Substitutions in a nanobody modeled against FliT

An isoleucine on one helix of the target, the flagellar protein FliT from Paraliobacillus, lay where the starting nanobody's CDR2 and CDR3 loops met. All structures and binding effects here were computed, and none was tested experimentally.

Target sequence: MNRMDTLYDVTIKLQELLDQPVKETNREEIIAGVQLLLNERELVIKDIVKPYTEEELIIGKKIIPIDQEILKKTQRLFLELKSEIRNVKKQKASNQKYIDPYKSLANYDSAFVDKKK

Starting nanobody: EVQLVESGGGLVQAGDSLRLSCTASGRTSDIYSMAWFRQAPGKEREFVSVINVVFEVTDYADSVRGRFSISADSAKNTVYLQMNSLKPEDTAVYYCAVDTQRFLLFTSEPEGYDHWGQGTQVTVSS

Predicted starting complex, target first:
Amino acid sequence: MNRMDTLYDVTIKLQELLDQPVKETNREEIIAGVQLLLNERELVIKDIVKPYTEEELIIGKKIIPIDQEILKKTQRLFLELKSEIRNVKKQKASNQKYIDPYKSLANYDSAFVDKKK
Amino acid sequence: EVQLVESGGGLVQAGDSLRLSCTASGRTSDIYSMAWFRQAPGKEREFVSVINVVFEVTDYADSVRGRFSISADSAKNTVYLQMNSLKPEDTAVYYCAVDTQRFLLFTSEPEGYDHWGQGTQVTVSS
């Protein structure tokens, strides 16, 4: 299995997780699963550097439309979560138009884990 | 670090065609996508078209889909915008933009692009 096949597999798992309806009963599990898969994806992507083989280009072309849908669903999920967290305190202005899922959801645990020193 | 030079703008009549070019120089090996945006007087900058230059996947704003065509020549680090069936509402400054940060992703949002050209004027008279 080449590095683009590995990326495809992780991307499909992420798509399948995000295709579930989000409810209060499963939201934390979906978010935790998305975070794990995004971390795995980041590790796979780090090994994908030029030059690319013809097979890799074909697989990448299949991944791109799936990734665009994942971006939309992840942005919606993050905005809904951020809105709920900030209902206790309001401050949600400038991040709403563009959210990079590789940055935003990777930091979700640190936003929830408020440790006192 | 990356410089962008646009060309091909001008004054044309409605129904005419025009071809814009954008050539990147400098550290071009990091370019993942190249896009065209436009800004008419008194309006916000709007997305026109994008190409992921690694995989050659394209997208278009609905207002230009079917009339405009984006393509890339990777050997020349150049992207082209073929604009057909031009209308007066296509009058704008056209900007080339590049994204050097995101391997698979491209976007219609201007905030997703980290290098911009100076723009080229396109004027379509009726």

Numbering runs sequentially along each chain, without an antibody scheme. That isoleucine, I64, shared a largely hydrophobic surface with target M4, L57, G60 and I63, bordered by Q68 and a loop bearing I48, K50 and Y52. Every substitution was made in the nanobody, and each mutant was compared with the parent sequence, meaning the best design up to that point.

1. The first mutant combined S to D at position 29 (CDR1) with F to V at position 55 (CDR2). S29 had made a backbone hydrogen bond with target K50, while F55 covered target M4, L57, G60 and I64. Predicted affinity decreased, and no reliable pose emerged. Valine may have been too short to span that patch, though the aspartate could also have contributed.

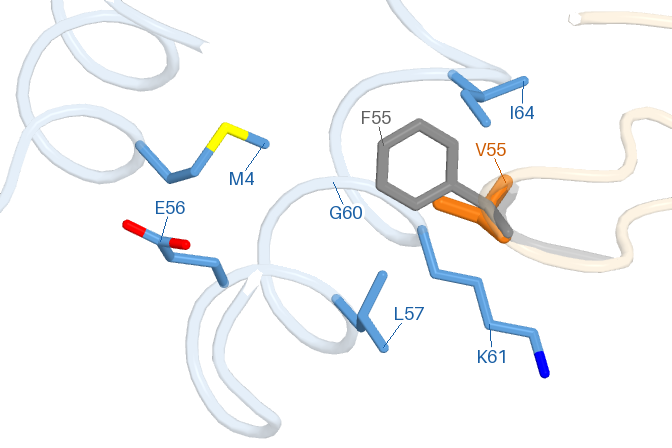
F to V at position 55, overlaid on the parent pose near target M4, L57, G60 and I64, with the old side chain gray, the new one orange and target residues blue. In every panel, a dashed line is a polar contact in that particular model; the text counts only contacts that most of the models share.

2. Q to K at position 101 changed a CDR3 residue that had no consistent target contact. Predicted binding was essentially unchanged, and the parent sequence stayed. The pose shifted and nanobody L104 reached target L7, but the lysine found no steady partner, which probably explains why its charge mattered little.

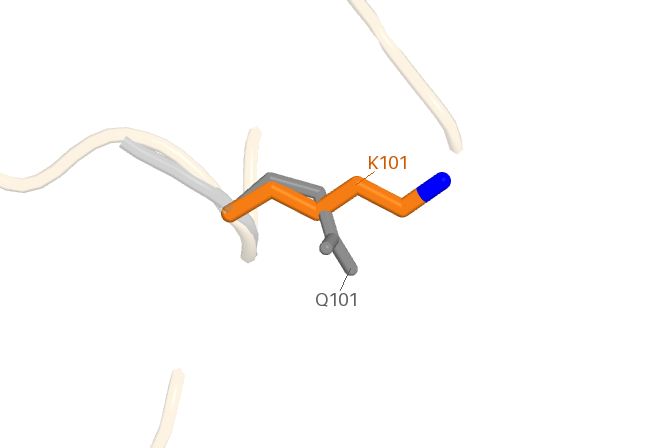
Q to K at position 101, with the parent overlaid on the new pose and no target residue near enough to draw.

3. F to P at position 103 replaced a CDR3 ring resting against target I48 and Y52. Predicted affinity increased, and this mutant became the parent sequence. Proline kept only the I48 contact, and nanobody F106 lost its backbone hydrogen bond to target Q68. In the shifted pose, however, nanobody N52 met target I64, F55 met target Y52, and L104 met target L7. Proline restricts the backbone and may have held CDR3 in a shape that seated both loops better.

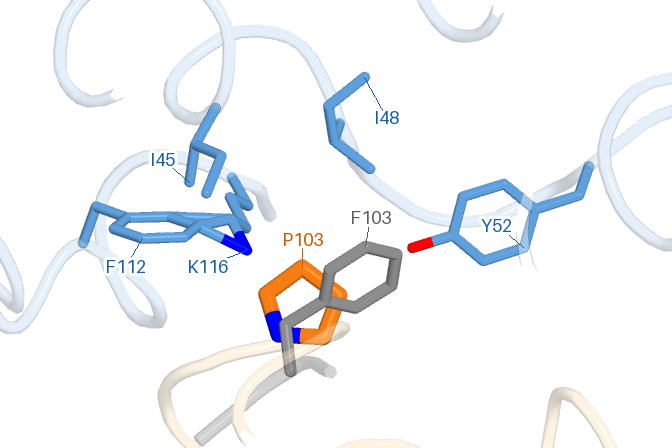
F to P at position 103, near target I48 and Y52.

4. Two CDR3 substitutions came together, L to G at position 104 and P to L at position 110. L104 had lain against target L7 and I64, whereas P110 had no lasting contact. Predicted binding was much weaker, with no dependable pose. Glycine removed a hydrophobic side chain from the interface, but losing the proline might also have loosened the loop.

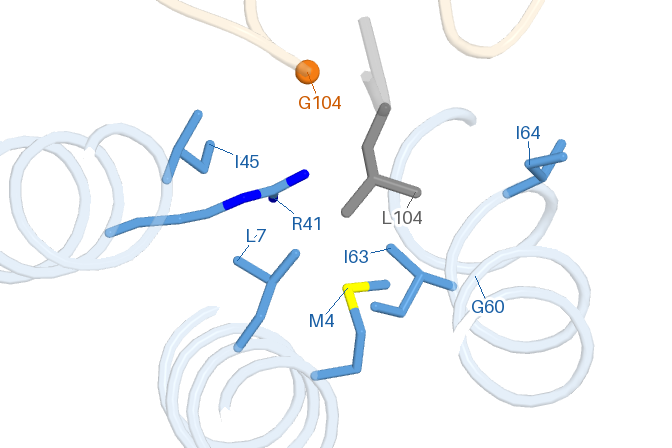
L to G at position 104, near target L7, I63 and I64.

5. L to G at position 104 was then made alone, removing the side chain that touched target L7 and I64. Predicted affinity fell sharply, and the complex could not be modeled with confidence. This substitution was therefore damaging by itself, probably because it left a hydrophobic gap and made CDR3 more flexible.

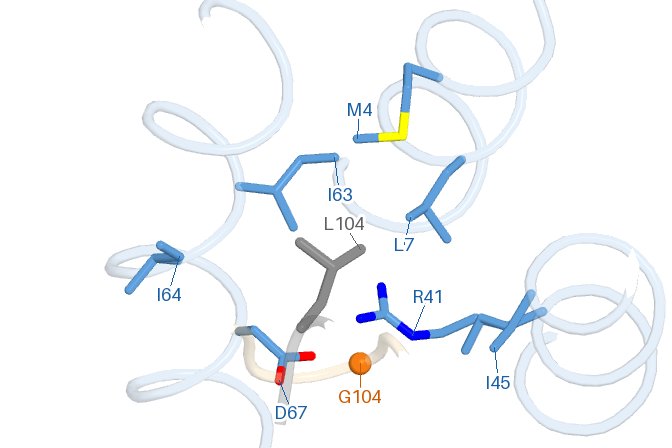
L to G at position 104, near target M4, L7 and I64.

6. In CDR1, S to N at position 29 was paired with D to N at position 30. The S29 backbone had hydrogen-bonded to target K50, which D30 only grazed. The mutant had far weaker predicted binding and no settled pose. Removing a negative charge near the lysine or altering the loop's shape could have been responsible.

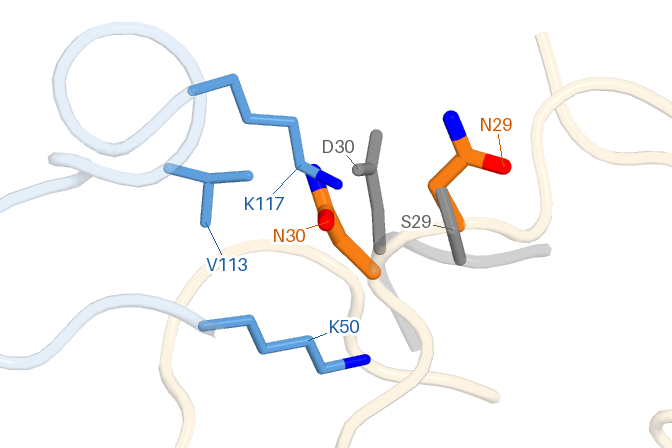
S to N at position 29 and D to N at position 30, overlaid on the parent pose near target K50.

7. N to M at position 52 (CDR2) accompanied F to P at position 106 (CDR3). Both original residues had touched target I64, and F106 also lay against target Q68. Predicted affinity decreased greatly, and the pose became uncertain. The longer methionine may have crowded I64, or proline may have bent CDR3 away from the helix.

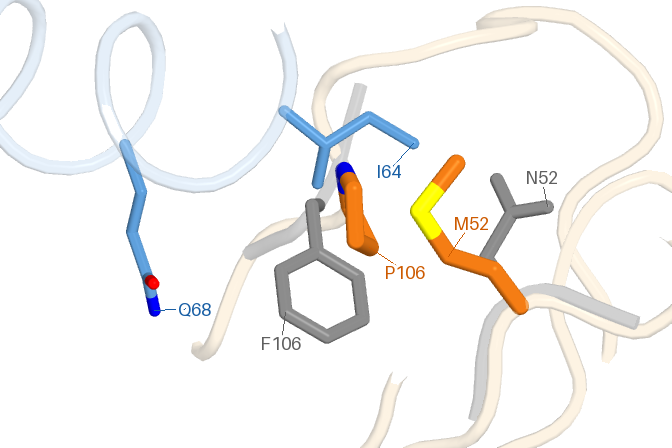
N to M at position 52 and F to P at position 106, overlaid on the parent pose near target I64 and Q68.

8. This mutant carried D to K at position 59 (CDR2) and Q to N at position 101. In the parent sequence, D59 hydrogen-bonded to target Q68, and Q101 brushed target K116. Binding was predicted to be much weaker, with no trustworthy pose. Lysine reverses aspartate's charge and cannot accept a hydrogen bond, making it the likelier cause, although neither substitution was tried alone.

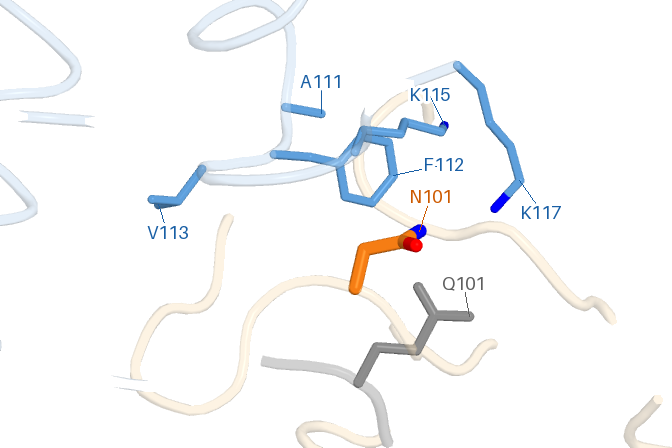
Q to N at position 101, near target F112, V113 and K115.

9. L to F at position 104 exchanged the branched side chain against target L7 and I64 for an aromatic ring. Predicted affinity dropped steeply, and no convincing pose was found. Since glycine had also fared poorly, this spot appeared to need leucine's size and shape as well as its hydrophobicity.

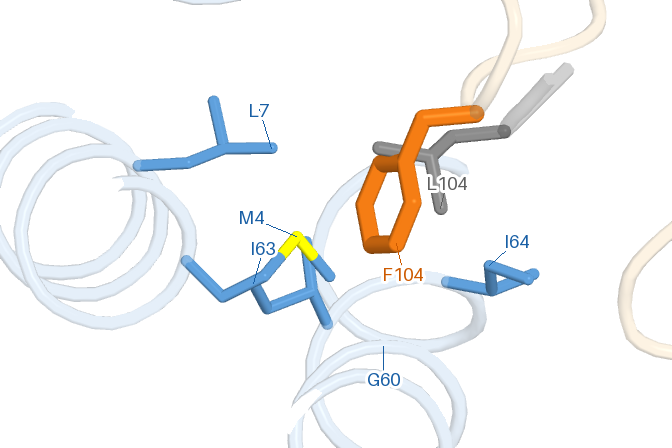
L to F at position 104, near target L7, G60 and I64.

10. V to Y at position 54 altered a CDR2 residue in contact with target Y52. Predicted binding weakened greatly, leaving no well-defined pose. Although two tyrosines can stack, there was probably too little room for a ring where the compact valine had been.

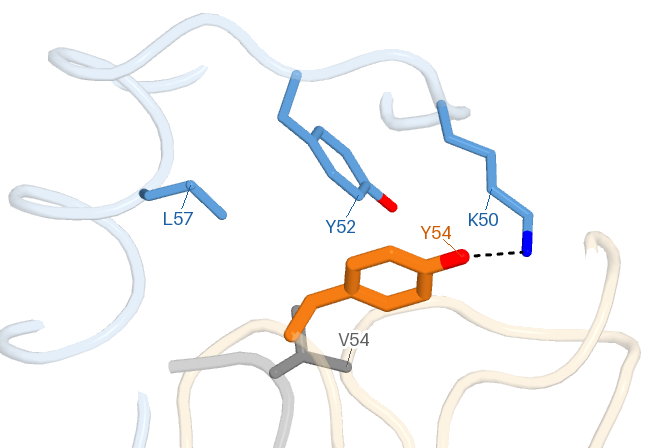
V to Y at position 54, near target K50, Y52 and L57.

11. F to D at position 55 was combined with R to H at position 102 (CDR3). F55 had spanned target M4, Y52, L57, G60 and I64, while R102 hydrogen-bonded to the backbone of target D109. A large decrease in predicted affinity followed, without a reliable pose. Burying a carboxylate in a hydrophobic patch is usually costly, though histidine's shorter reach may also have mattered.

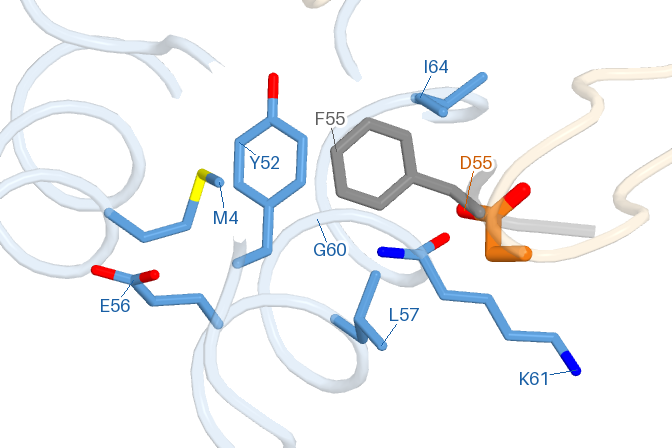
F to D at position 55, overlaid on the parent pose near target M4, Y52, L57 and I64.

12. Y to R at position 32 (CDR1) came with R to Q at position 102. Y32 had rested against target K50 and Y52 and hydrogen-bonded to the latter, and R102 had bonded to the target D109 backbone. Predicted binding was far weaker, and the nanobody could not be placed confidently. The new arginine traded a ring for a positive charge near K50, a plausible penalty that could not be separated from the loss of R102.

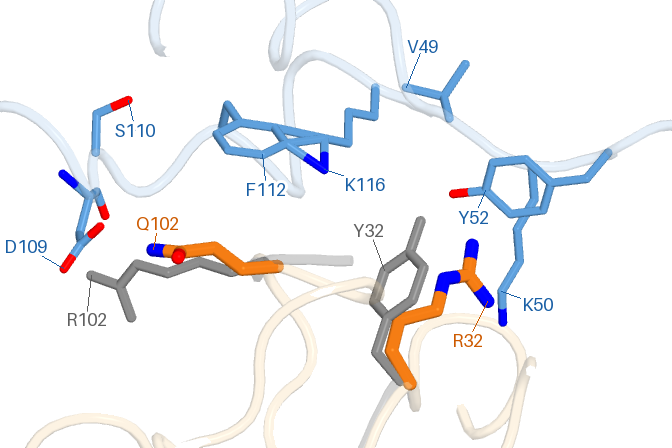
Y to R at position 32 and R to Q at position 102, overlaid on the parent pose near target K50, Y52 and D109.

13. L to P at position 104 put a small, rigid ring in place of the leucine contacting target L7 and I64. Predicted affinity decreased sharply, with no stable pose. Proline had helped at neighboring position 103, but here it probably lacked leucine's reach and may have distorted the loop.

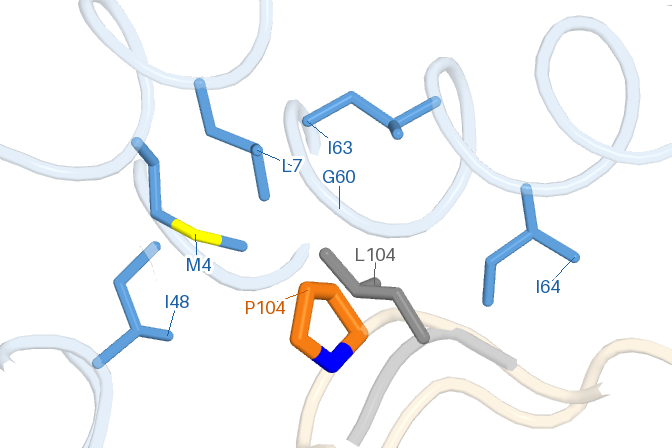
L to P at position 104, near target L7, I63 and I64.

14. Y to R at position 32 was next paired with R to G at position 102, replacing the residues hydrogen-bonded to target Y52 and the D109 backbone, respectively. The prediction was for much weaker binding, and the pose was unresolved. The arginine at 32 was a recurring suspect, but every mutant carrying it also lacked R102.

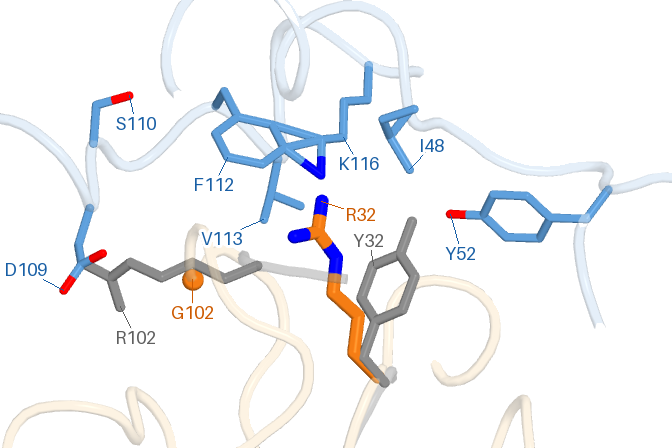
Y to R at position 32 and R to G at position 102, overlaid on the parent pose near target Y52 and D109.

15. V to A at position 57 (CDR2) joined F to L at position 106. V57 had touched target K61 and I64, and F106 had touched target I64 and Q68. Predicted affinity increased greatly, and the mutant became the parent sequence. A57 retained only the I64 contact, while L106 kept both of its contacts and restored the backbone hydrogen bond to Q68. Smaller hydrophobic side chains may have let the loops settle closer to the helix, though neither substitution could be credited alone.

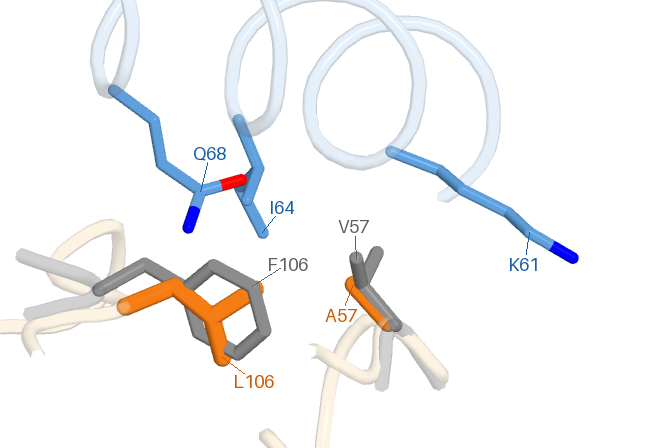
V to A at position 57 and F to L at position 106, near target K61, I64 and Q68.

16. Q to K at position 101 was combined with L to G at position 104. Q101 had no persistent contact, whereas L104 now lay against target L7, G60 and I64. Predicted binding was much weaker, and no credible pose remained. Given the earlier single mutants, losing the leucine was the probable cause.

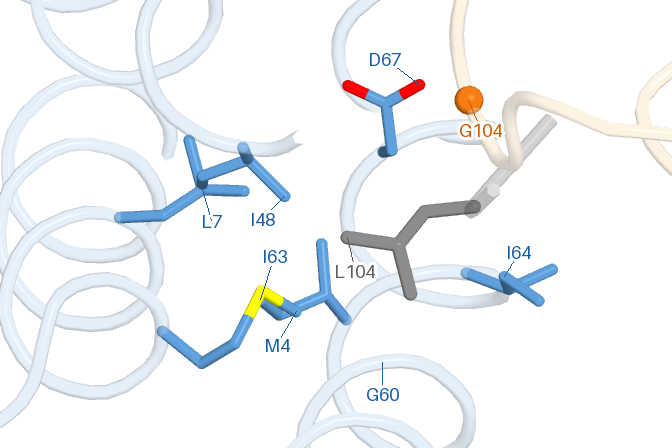
L to G at position 104, near target L7, G60 and I64.

The best design was mutant 15, carrying V to A at position 57, F to P at position 103 and F to L at position 106. Its predicted binding was far stronger than that of the starting nanobody, and its interface was modeled with moderate confidence.

Final nanobody: EVQLVESGGGLVQAGDSLRLSCTASGRTSDIYSMAWFRQAPGKEREFVSVINVVFEATDYADSVRGRFSISADSAKNTVYLQMNSLKPEDTAVYYCAVDTQRPLLLTSEPEGYDHWGQGTQVTVSS

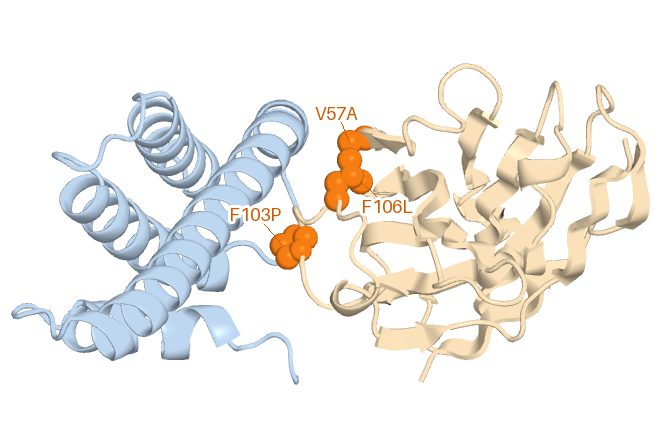
The final complex, with the target pale blue, the nanobody pale orange and the side chains that differ from the start as orange spheres.

The predictions favored close hydrophobic packing around target I64. Nanobody L104 reached target L7, G60 and I64, while the F55 ring spread across target M4, Y52, L57, G60 and I64. Alanine at 57 and leucine at 106 were preferred as a pair beside I64, with proline at 103 against target I48 and compact valine at 54 against target Y52. At the edges, the favored design kept hydrogen bonds from nanobody Y32 to target Y52, from D59 and the L106 backbone to target Q68, and from S29 and I31, through backbone atoms, to target K50.

The clearest things to avoid were glycine, proline or phenylalanine at nanobody position 104 and tyrosine at 54. Valine or aspartate at 55, positive charge at 32 or 59, proline at 106, methionine at 52 and replacement of S29, D30 or R102 were also disfavored, although that evidence came only from paired substitutions.